# Fitting a nanobody to a charged protein sheet

A binder for this site faces a problem of mixed chemistry. The target, a DUF1987 domain-containing protein from a Betaproteobacteria bacterium, presents strands on which acidic and basic side chains lie among hydrophobic ones. Covering that surface displaces water, so buried polar groups need new partners. All structures and outcomes here are computed, not measured.

Target sequence: MKDLFIDATERTPAVRFRAESCELSLEGESYPEDVAAFYGDVIPVLESWSESDAVRIHVLVRLIYINSSSMKALYRIFDILDNGRELGKTVSIRWCYLVDDDVMQELGEDFKDRFPDLDLFLEVVE

Starting nanobody: QVQLQESGGGLVQAGGSLRLSCAASGNIFRYGRMGWYRQAPGKEREFVAAIFGESHTDYADSVKGRFTISRDNAKNTVYLQMNSLKPEDTAVYYCASDFSEYWGQGTQVTVSS

This is the structural model for those sequences.
Amino acid sequence: MKDLFIDATERTPAVRFRAESCELSLEGESYPEDVAAFYGDVIPVLESWSESDAVRIHVLVRLIYINSSSMKALYRIFDILDNGRELGKTVSIRWCYLVDDDVMQELGEDFKDRFPDLDLFLEVVE
Amino acid sequence: QVQLQESGGGLVQAGGSLRLSCAASGNIFRYGRMGWYRQAPGKEREFVAAIFGESHTDYADSVKGRFTISRDNAKNTVYLQMNSLKPEDTAVYYCASDFSEYWGQGTQVTVSS
């Protein structure tokens, strides 16, 4: 597995993956001009984790905004995580949303409902 | 810049207890993941426990039920309560911030048989 560090832009989140500790984060806003290009750098890292002998991953999702095309990529990311959990890995997902962000809160609840076997917990932040 | 300082290590007999503390600079603990790791001589560093937010936790199977991670955000401190200690728990214990970006210097825990 390889580390991945992508700085945030106005249209793309910061993405950090540290292979040694198996920690992943997506932070910021996601409405890239080319969704496939942006997430095409991220998804293979998670596929590599799923196929590896790593036994856990800790994930942080702290998005302020996500458009519909990025949502498809996020569902694919969660699908890979759920497949890893099904193979016996421990997956813990922290979904952070701002206290007044009902849209992101509801989205986190939707992901929790869609992936009921993942350990996804919602955390309000200031 | 984050600085982490572990304390509370020492020598203890098997079956005993210790409580480790990790004090952090700044207020990064309120919403961040903090973790404990350990490294025995000749072995790779291994995951022990993590805490996310106020109380969501994850533990290595080898310590589940015996160790409890907790945090006190007012003191900017993370704790590891270690009960029913075994000789195989002997290691240097490290506190680590989100993404293991910052590590403390470690505190030695030695469990005699």
């Amino acid at each position: 597995m390889k580390d991945l560090f992508i700085d945030a832009t106005e249209r793309t989140p910061a993405v950090r993956f540290r292979a040694e500790s198996c920690e992943l984060s997506l932070e910021g806003e996601s409405y890239p001009e080319d969704v496939a290009a942006f997430y095409g750098d991220v998804i293979p890292v998670l596929e590599s984790w799923s196929e590896s002998d790593a036994v856990r991953i800790h994930v942080l999702v702290r998005l302020i905004y996500i458009n519909s095309s990025s949502m498809k990529a996020l569902y694919r990311i969660f699908d890979i995580l759920d497949n890893g959990r099904e193979l016996g890995k421990t997956v813990s997902i922290r979904w952070c949303y701002l206290v007044d962000d009902d849209v992101m809160q509801e989205l986190g609840e939707d992901f929790k409902d869609r992936f009921p076997d993942l350990d996804l917990f919602l955390e309000v932040v200031e | 810049q984050v600085q982490l300082q572990e304390s509370g290590g020492g020598l203890v007999q098997a079956g005993g207890s210790l409580r480790l503390s990790c004090a952090a600079s700044g207020n990064i603990f309120r919403y961040g993941r903090m973790g404990w790791y350990r490294q025995a001589p000749g072995k790779e560093r291994e995951f022990v426990a993590a805490i996310f937010g106020e109380s969501h936790t994850d533990y290595a199977d080898s310590v589940k039920g015996r160790f409890t991670i907790s945090r006190d955000n007012a003191k900017n401190t993370v704790y590891l309560q270690m009960n029913s200690l075994k000789p195989e728990d002997t290691a240097v214990y490290y506190c680590a911030s989100d993404f293991s970006e910052y590590w403390g210097q470690g505190t030695q825990v030695t469990v005699s048989s």

Numbering runs sequentially along each chain, not by an antibody scheme. Mutations always belong to the binder, and target residues are marked as such.

Of the nanobody's three binding loops, CDR1 initially reaches target Glu23, His58 and Arg94. CDR2 spans the patch from target Arg56 to Phe121, and CDR3 lies along target Arg16, Arg18 and Glu23. Each candidate is made from the best design so far, called the reference, and compared with it.

## CDR2 and the neighbouring loops

Q: True or false: F52L is predicted to bind less tightly than the starting reference.

A: True, and by a wide margin. Binder Phe52 lies against target His58, Ser92, Arg94 and Phe121. With leucine, no reliable pose emerges, which suggests that a smaller, branched side chain cannot replace the flat ring in this setting.

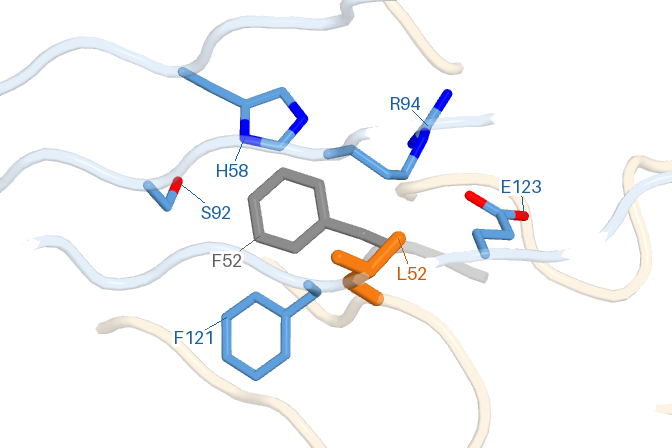
F52L beside target His58, Ser92, Arg94 and Phe121, with the old side chain gray, the new one orange and target residues blue. Dashes in these pictures mark polar contacts in a single prediction; the description keeps to bonds found in a majority of the models.

Q: Which has the tighter predicted binding, R33H/F52D/H56V or the reference?

A: The reference, by far. Binder Arg33 forms a salt bridge with target Glu23, Phe52 covers the sheet, and His56 hydrogen-bonds to target Asp119. All three change together and the candidate's placement is uncertain, so none can be singled out.

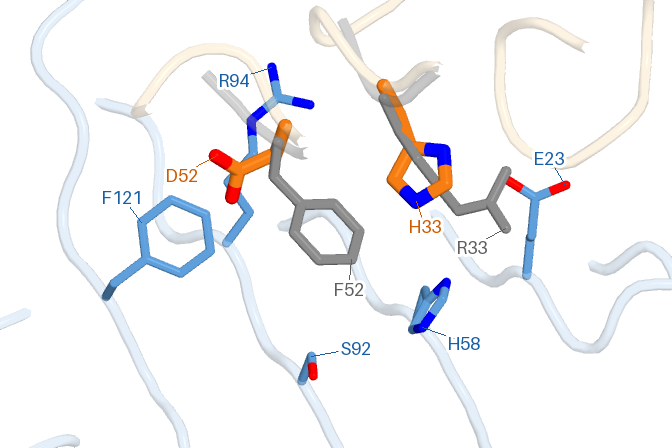
R33H and F52D overlaid on the earlier pose, near target Glu23, His58 and Arg94.

Q: Does R30S, in CDR1, affect predicted binding?

A: It seems to: binding improves, and this candidate becomes the reference. Binder Arg30 only grazes target Glu123, and serine makes no lasting contact. Elsewhere, framework Arg45 gains a salt bridge with target Glu20, while binder Phe99 trades target Ser25 for Phe5 and Phe17. The benefit may be indirect, through a shift in how the nanobody sits.

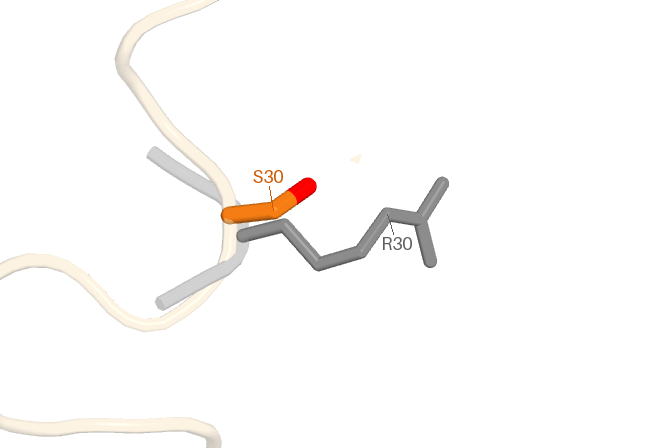
R30S, with no target residue close enough to be drawn.

Q: True or false: S30R/D98N/E101L is expected to bind less tightly than the new reference.

A: True, much less tightly. In CDR3, Asp98 sits near the like-charged target Glu23, and Glu101 brushes target Arg16 and Arg18. Both acids are lost as Arg30 returns, and no dependable pose remains to separate their effects.

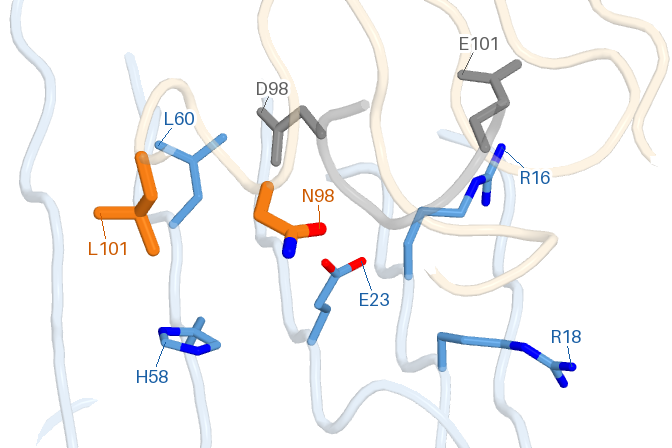
D98N and E101L near target Arg16, Arg18 and Glu23.

Q: With Ser30 in place, which is predicted to bind more tightly, F52L or the reference?

A: The reference, by a large margin. Binder Phe52 rests on target His58 and Ser92, whereas leucine rests on target Arg94. Binder Tyr31 loses its backbone hydrogen bond to target Arg94, and Arg33 its hydrogen bond to target His58. Here the ring may help position CDR1.

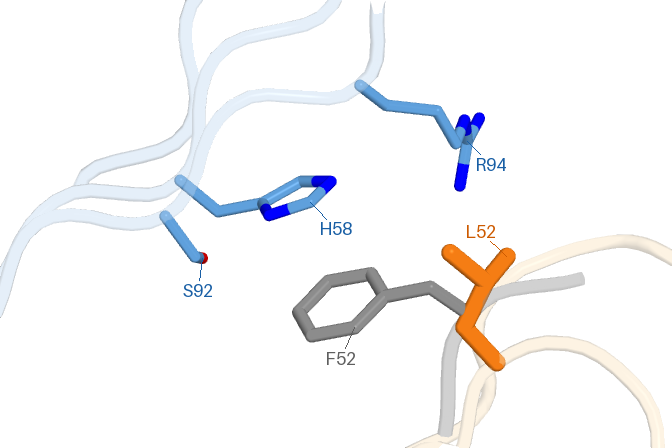
F52L among target His58, Ser92 and Arg94.

## Around the target's Glu23 and His58

Q: Does D98K change the modelled binding?

A: Apparently so: it weakens sharply. Replacing an acid with lysine beside target Glu23 might seem to turn repulsion into attraction, yet the candidate finds no convincing pose. That one charge pair does not explain the result.

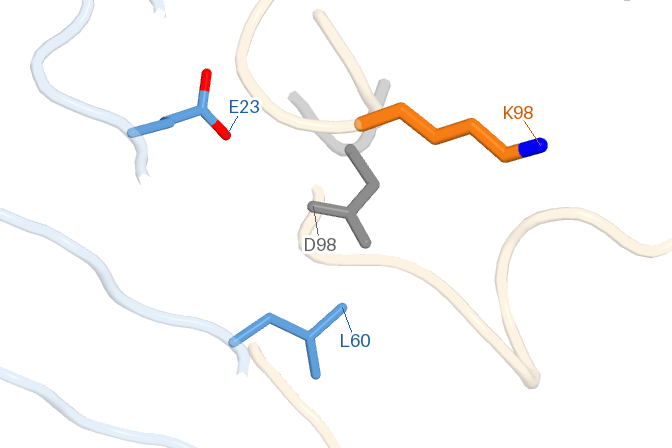
D98K overlaid on the earlier pose, near target Glu23 and Leu60.

Q: True or false: R33G is predicted to bind less tightly than the reference.

A: True, far less tightly. Binder Arg33 pairs with target Glu23 and hydrogen-bonds to target His58. Glycine does neither and just skims target Arg94, while binder Phe52 slides from target Ser92 toward Arg94. With the surrounding residues unchanged, nothing appears to make up for the lost arginine.

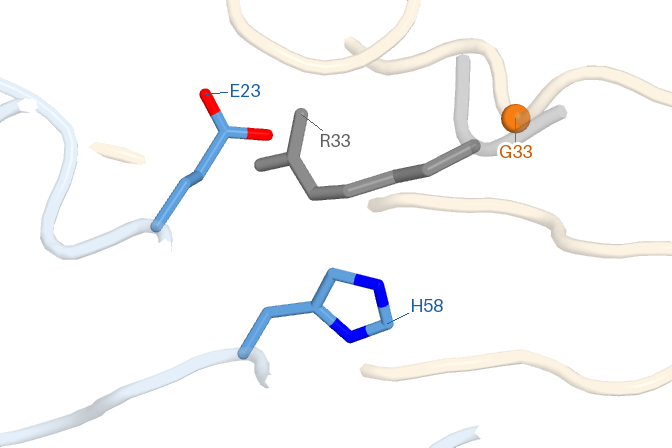
R33G near target Glu23 and His58.

Q: Compare D58N, in CDR2, with the reference: which is expected to bind more tightly?

A: The reference, by a long way. Binder Asp58 makes a salt bridge with target Arg56 and a hydrogen bond with target His58. Asparagine keeps the shape but drops the charge, and the pose becomes uncertain. The negative charge probably matters.

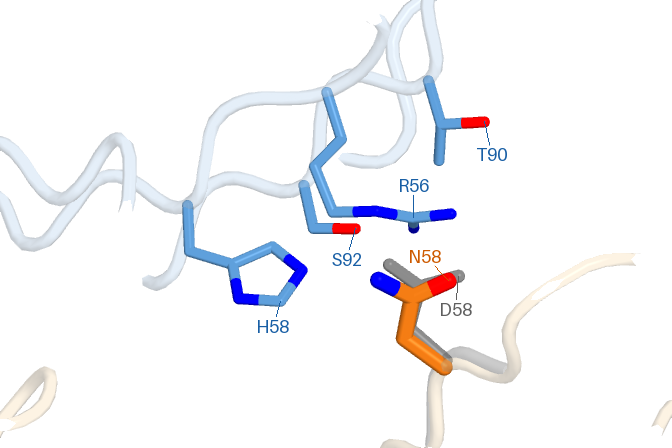
D58N overlaid on the earlier pose, beside target Arg56 and His58.

Q: Does Y31S/R33S/H56Y make a difference to predicted binding?

A: It seems to: binding is much weaker, with no trustworthy pose. The serines remove binder Tyr31's packing on target Glu123 and Arg33's salt bridge. Tyrosine puts a larger ring where binder His56 meets target Asp119 and Phe121. Any of these could contribute.

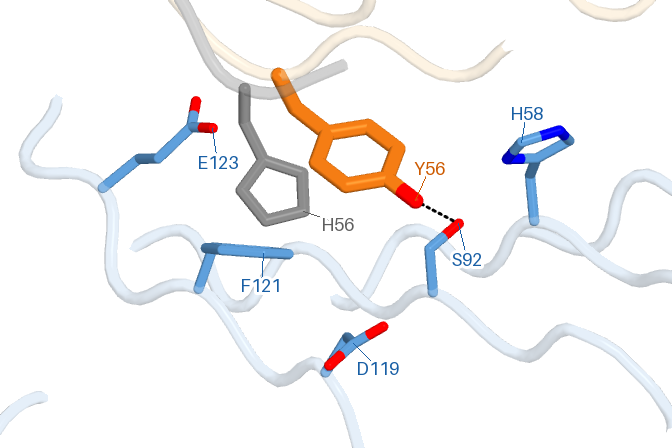
H56Y near target Asp119, Phe121 and Glu123.

## CDR1 and CDR3 against the strands

Q: True or false: G32V is modelled to bind less tightly than the reference.

A: True, and the drop is large. Binder Gly32 scarcely reaches target Arg94, and valine makes no stable contact. Yet framework Phe47 leaves target His58, and binder His56 loses its hydrogen bond to target Asp119. Glycine may permit a CDR1 shape that branched valine resists.

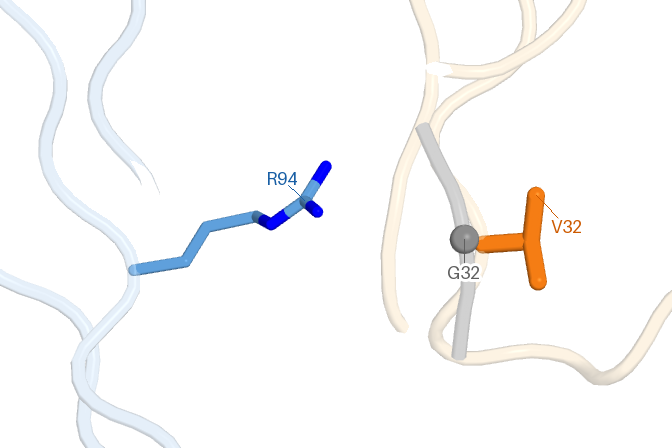
G32V near target Arg94.

Q: Which has the tighter computed binding, D98H or the reference?

A: The reference, by far. Histidine removes the like-charge pairing with target Glu23 but makes only glancing contact with target Glu23, Glu27 and Leu60. Binder Phe99 also loses target Phe5. Together with D98K, this suggests that aspartate offers something, perhaps loop shape or attraction to nearby arginines, that outweighs the repulsion.

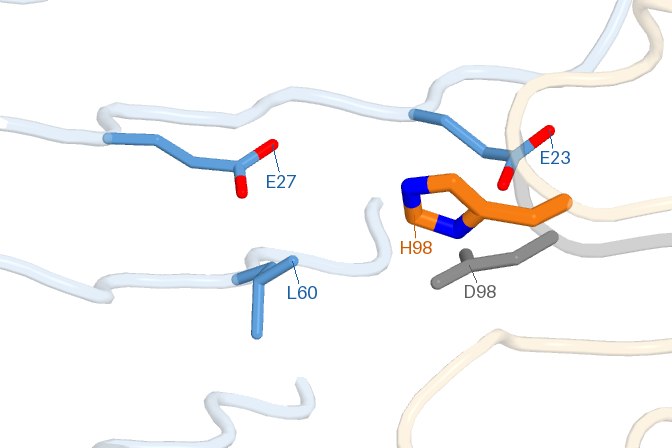
D98H near target Glu23, Glu27 and Leu60.

Q: Does Y31R/Y59W/F99V alter predicted binding?

A: It appears to: binding falls steeply, and no clear pose emerges. Binder Phe99 nestles among target Phe5, Arg16, Phe17, Arg18, Glu23 and Leu24, a space valine would probably underfill. But Tyr31 also loses its ring, and Tyr59 grows at the fringe of target Arg56, so the cause is unresolved.

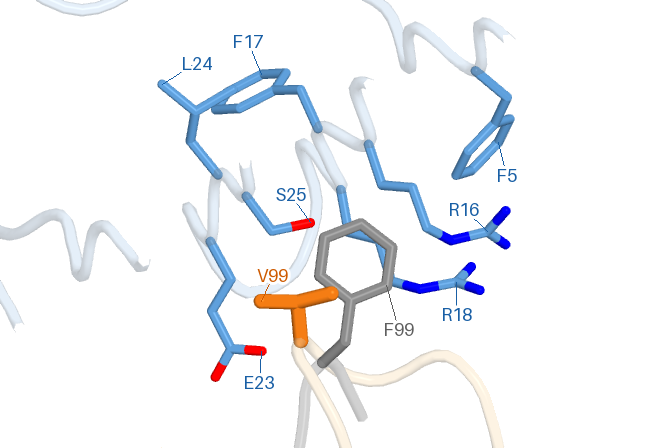
F99V among target Phe5, Arg16, Phe17, Arg18, Glu23 and Leu24.

Q: True or false: R33K/D98G/E101R is expected to bind less tightly than the reference.

A: True, far less tightly, and its position is uncertain. Lysine keeps Arg33's charge but has fewer ways to hydrogen-bond with target Glu23 and His58. CDR3 meanwhile loses both acids and gains an arginine where Glu101 approaches target Arg16 and Arg18. Repulsion is plausible but not isolated.

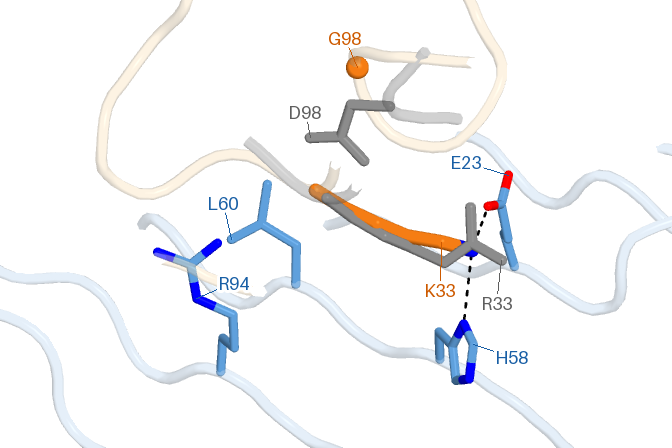
R33K and D98G near target Glu23, His58 and Leu60.

## Across the sheet, from target Arg56 to Arg94

Q: Compare D58S with the reference: which is predicted to bind more tightly?

A: The reference, by a wide margin. Serine is short and neutral, so it cannot keep the salt bridge to target Arg56, and no settled pose appears. This agrees with D58N: polarity alone seems insufficient here.

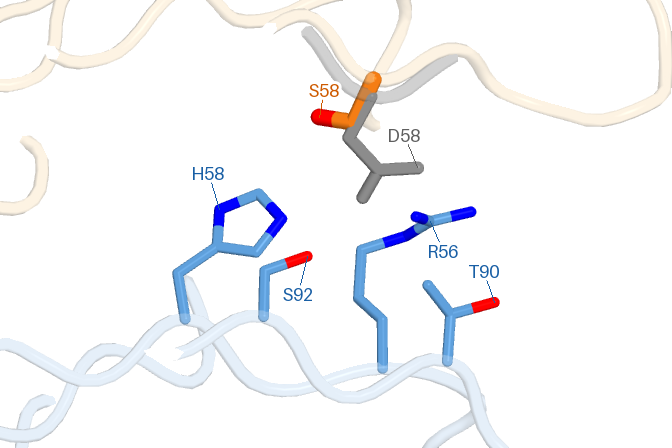
D58S overlaid on the earlier pose, beside target Arg56 and His58.

Q: Does Y31R/R33F/E101R affect the computed binding?

A: It seems to: binding weakens greatly, without a credible pose. Phenylalanine cannot form Arg33's salt bridge with target Glu23. The new arginines replace residues lying near target Arg94, Arg16 and Arg18, so like charges may add to the cost.

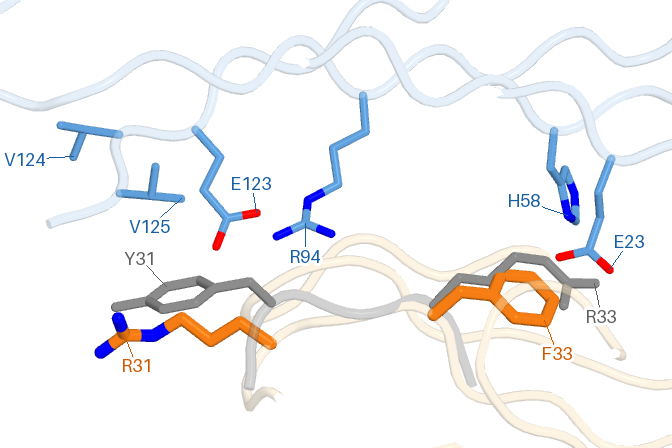
R33F and Y31R overlaid on the earlier pose, near target Glu23, His58, Arg94 and Glu123.

Q: True or false: R33F/S55D/D98G is predicted to bind less tightly than the reference.

A: True, much less tightly. Binder Phe33 settles against target His58, Val59 and Leu60 but gives up arginine's polar bonds. Position 55 stays clear of the target, and Gly98 makes no lasting contact. The backbone hydrogen bond to target Arg94 passes from binder Tyr31 to Gly32. The new packing apparently fails to repay the combined losses.

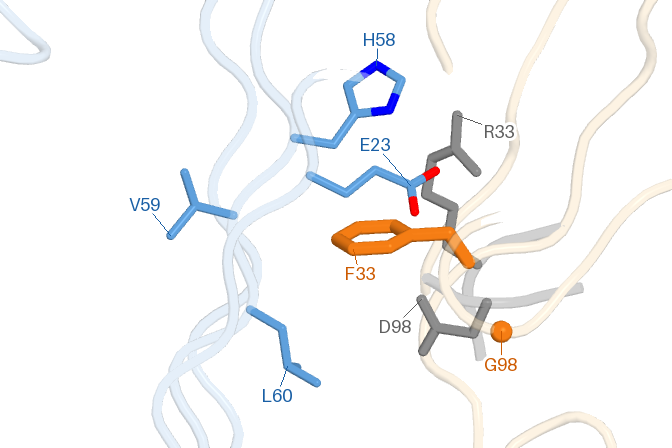
R33F and D98G near target Glu23, His58, Val59 and Leu60.

Q: Which is expected to bind more tightly, R33N/F52Y/F99H or the reference?

A: The reference, by far. Asparagine removes the charge facing target Glu23, tyrosine adds a hydroxyl near target His58 and Ser92, and histidine makes CDR3's packing ring more polar. With no reliable pose, their separate costs are unknown.

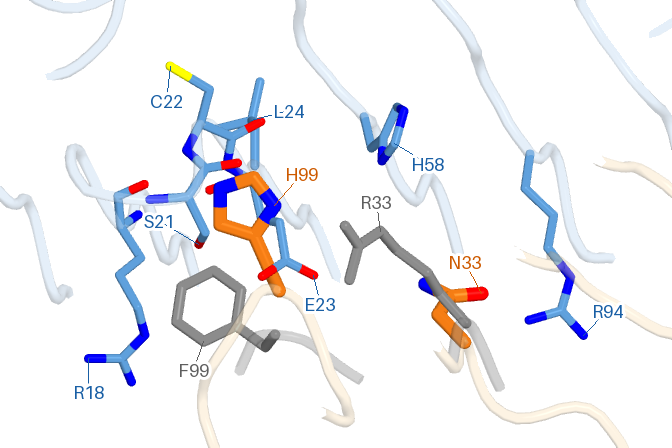
F99H and R33N overlaid on the earlier pose, near target Arg18, Glu23, Leu24 and His58.

Q: Does R33G/M34Q/F52L change predicted binding?

A: It seems to: binding improves, and this candidate becomes the reference. Gly33 gives up arginine's contacts, and position 34 stays off the target. Leu52 keeps the packing on target His58 and adds a backbone hydrogen bond to target Arg94.

Nearby, binder Glu54 gains a backbone hydrogen bond to target Glu123, and Tyr31 reaches target Arg62. Binder Asp98 exchanges its like-charged neighbour, target Glu23, for a salt bridge with target Arg16, although Phe99 loses target Phe5 and Phe17.

R33G and F52L each score as large losses alone. Together, the smaller side chains may let the loops settle differently, but M34Q is never tested separately, so credit belongs to the set.

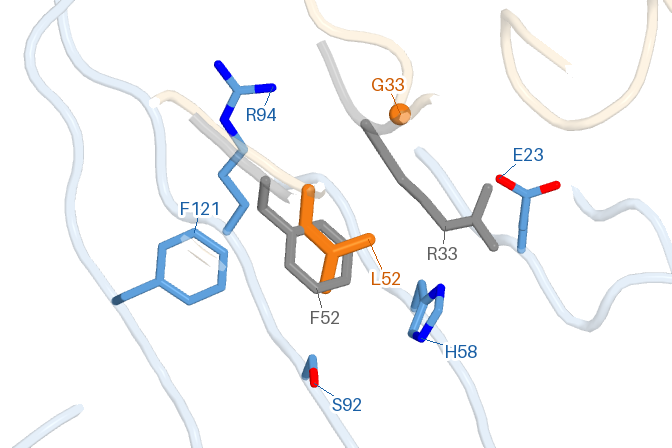
F52L and R33G near target Glu23, His58, Ser92 and Arg94.

Q: True or false: Y31N/L52F/E101D is predicted to bind less tightly than this new reference.

A: True, far less tightly. Asn31 keeps the backbone bond to target Arg94 but loses tyrosine's packing on target Arg62 and Val125. Phe52 lies against target His58 and Arg94 without leucine's backbone bond, and binder Glu54 loses its bond to target Glu123. Asp101 gains salt bridges with target Arg16 and Arg18, while binder Asp98 switches from target Arg16 to Arg94 and again approaches Glu23. Extra salt bridges do not guarantee a better fit.

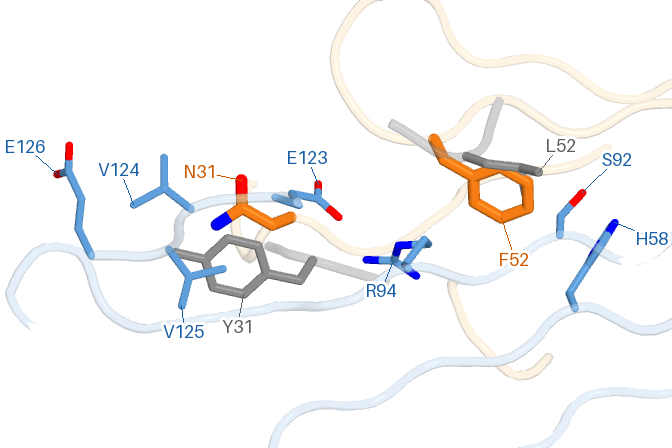
Y31N and L52F, with the old binder overlaid on the new pose, near target His58, Arg94 and Val125.

## What the target wants

The best design overall carries R30S/R33G/M34Q/F52L. Its interface is modelled with confidence, and its predicted binding is far better than the starting nanobody's.

Final sequence: QVQLQESGGGLVQAGGSLRLSCAASGNIFSYGGQGWYRQAPGKEREFVAAILGESHTDYADSVKGRFTISRDNAKNTVYLQMNSLKPEDTAVYYCASDFSEYWGQGTQVTVSS

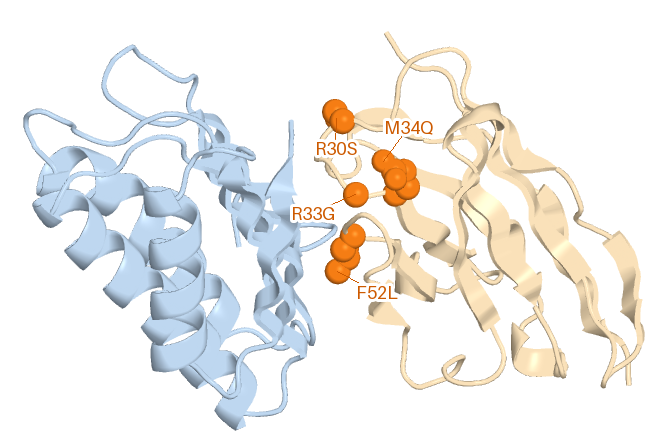
The final complex, with the target pale blue, the binder pale orange and side chains that differ from the start shown as orange spheres.

The predictions favor acids facing the target's arginines: binder Asp58 against target Arg56, and Asp98 against target Arg16. Both positions resist every substitution tried. On the opposite side of the charge balance, binder Arg45 pairs with target Glu20 and Ser100 hydrogen-bonds to target Ser21 and Glu23.

Rings supply much of the modelled packing: binder Tyr31 on target Arg62 and Val125, Phe47 on target Arg56 and His58, His56 on target Phe121, and Phe99 between target Arg16 and Leu60. None of these is changed alone, so their individual worth is inferred from contacts. Backbone hydrogen bonds from binder Tyr31, Leu52 and Glu54 tie the loops to target Arg94 and Glu123.

In CDR1, the predictions favor serine over arginine at 30 and glycine over valine at 32. They favor Gly33 and Leu52 together and in company with Gln34. They argue against making either R33G or F52L alone, neutralizing Asp58, or replacing Asp98 merely because a target acid lies nearby.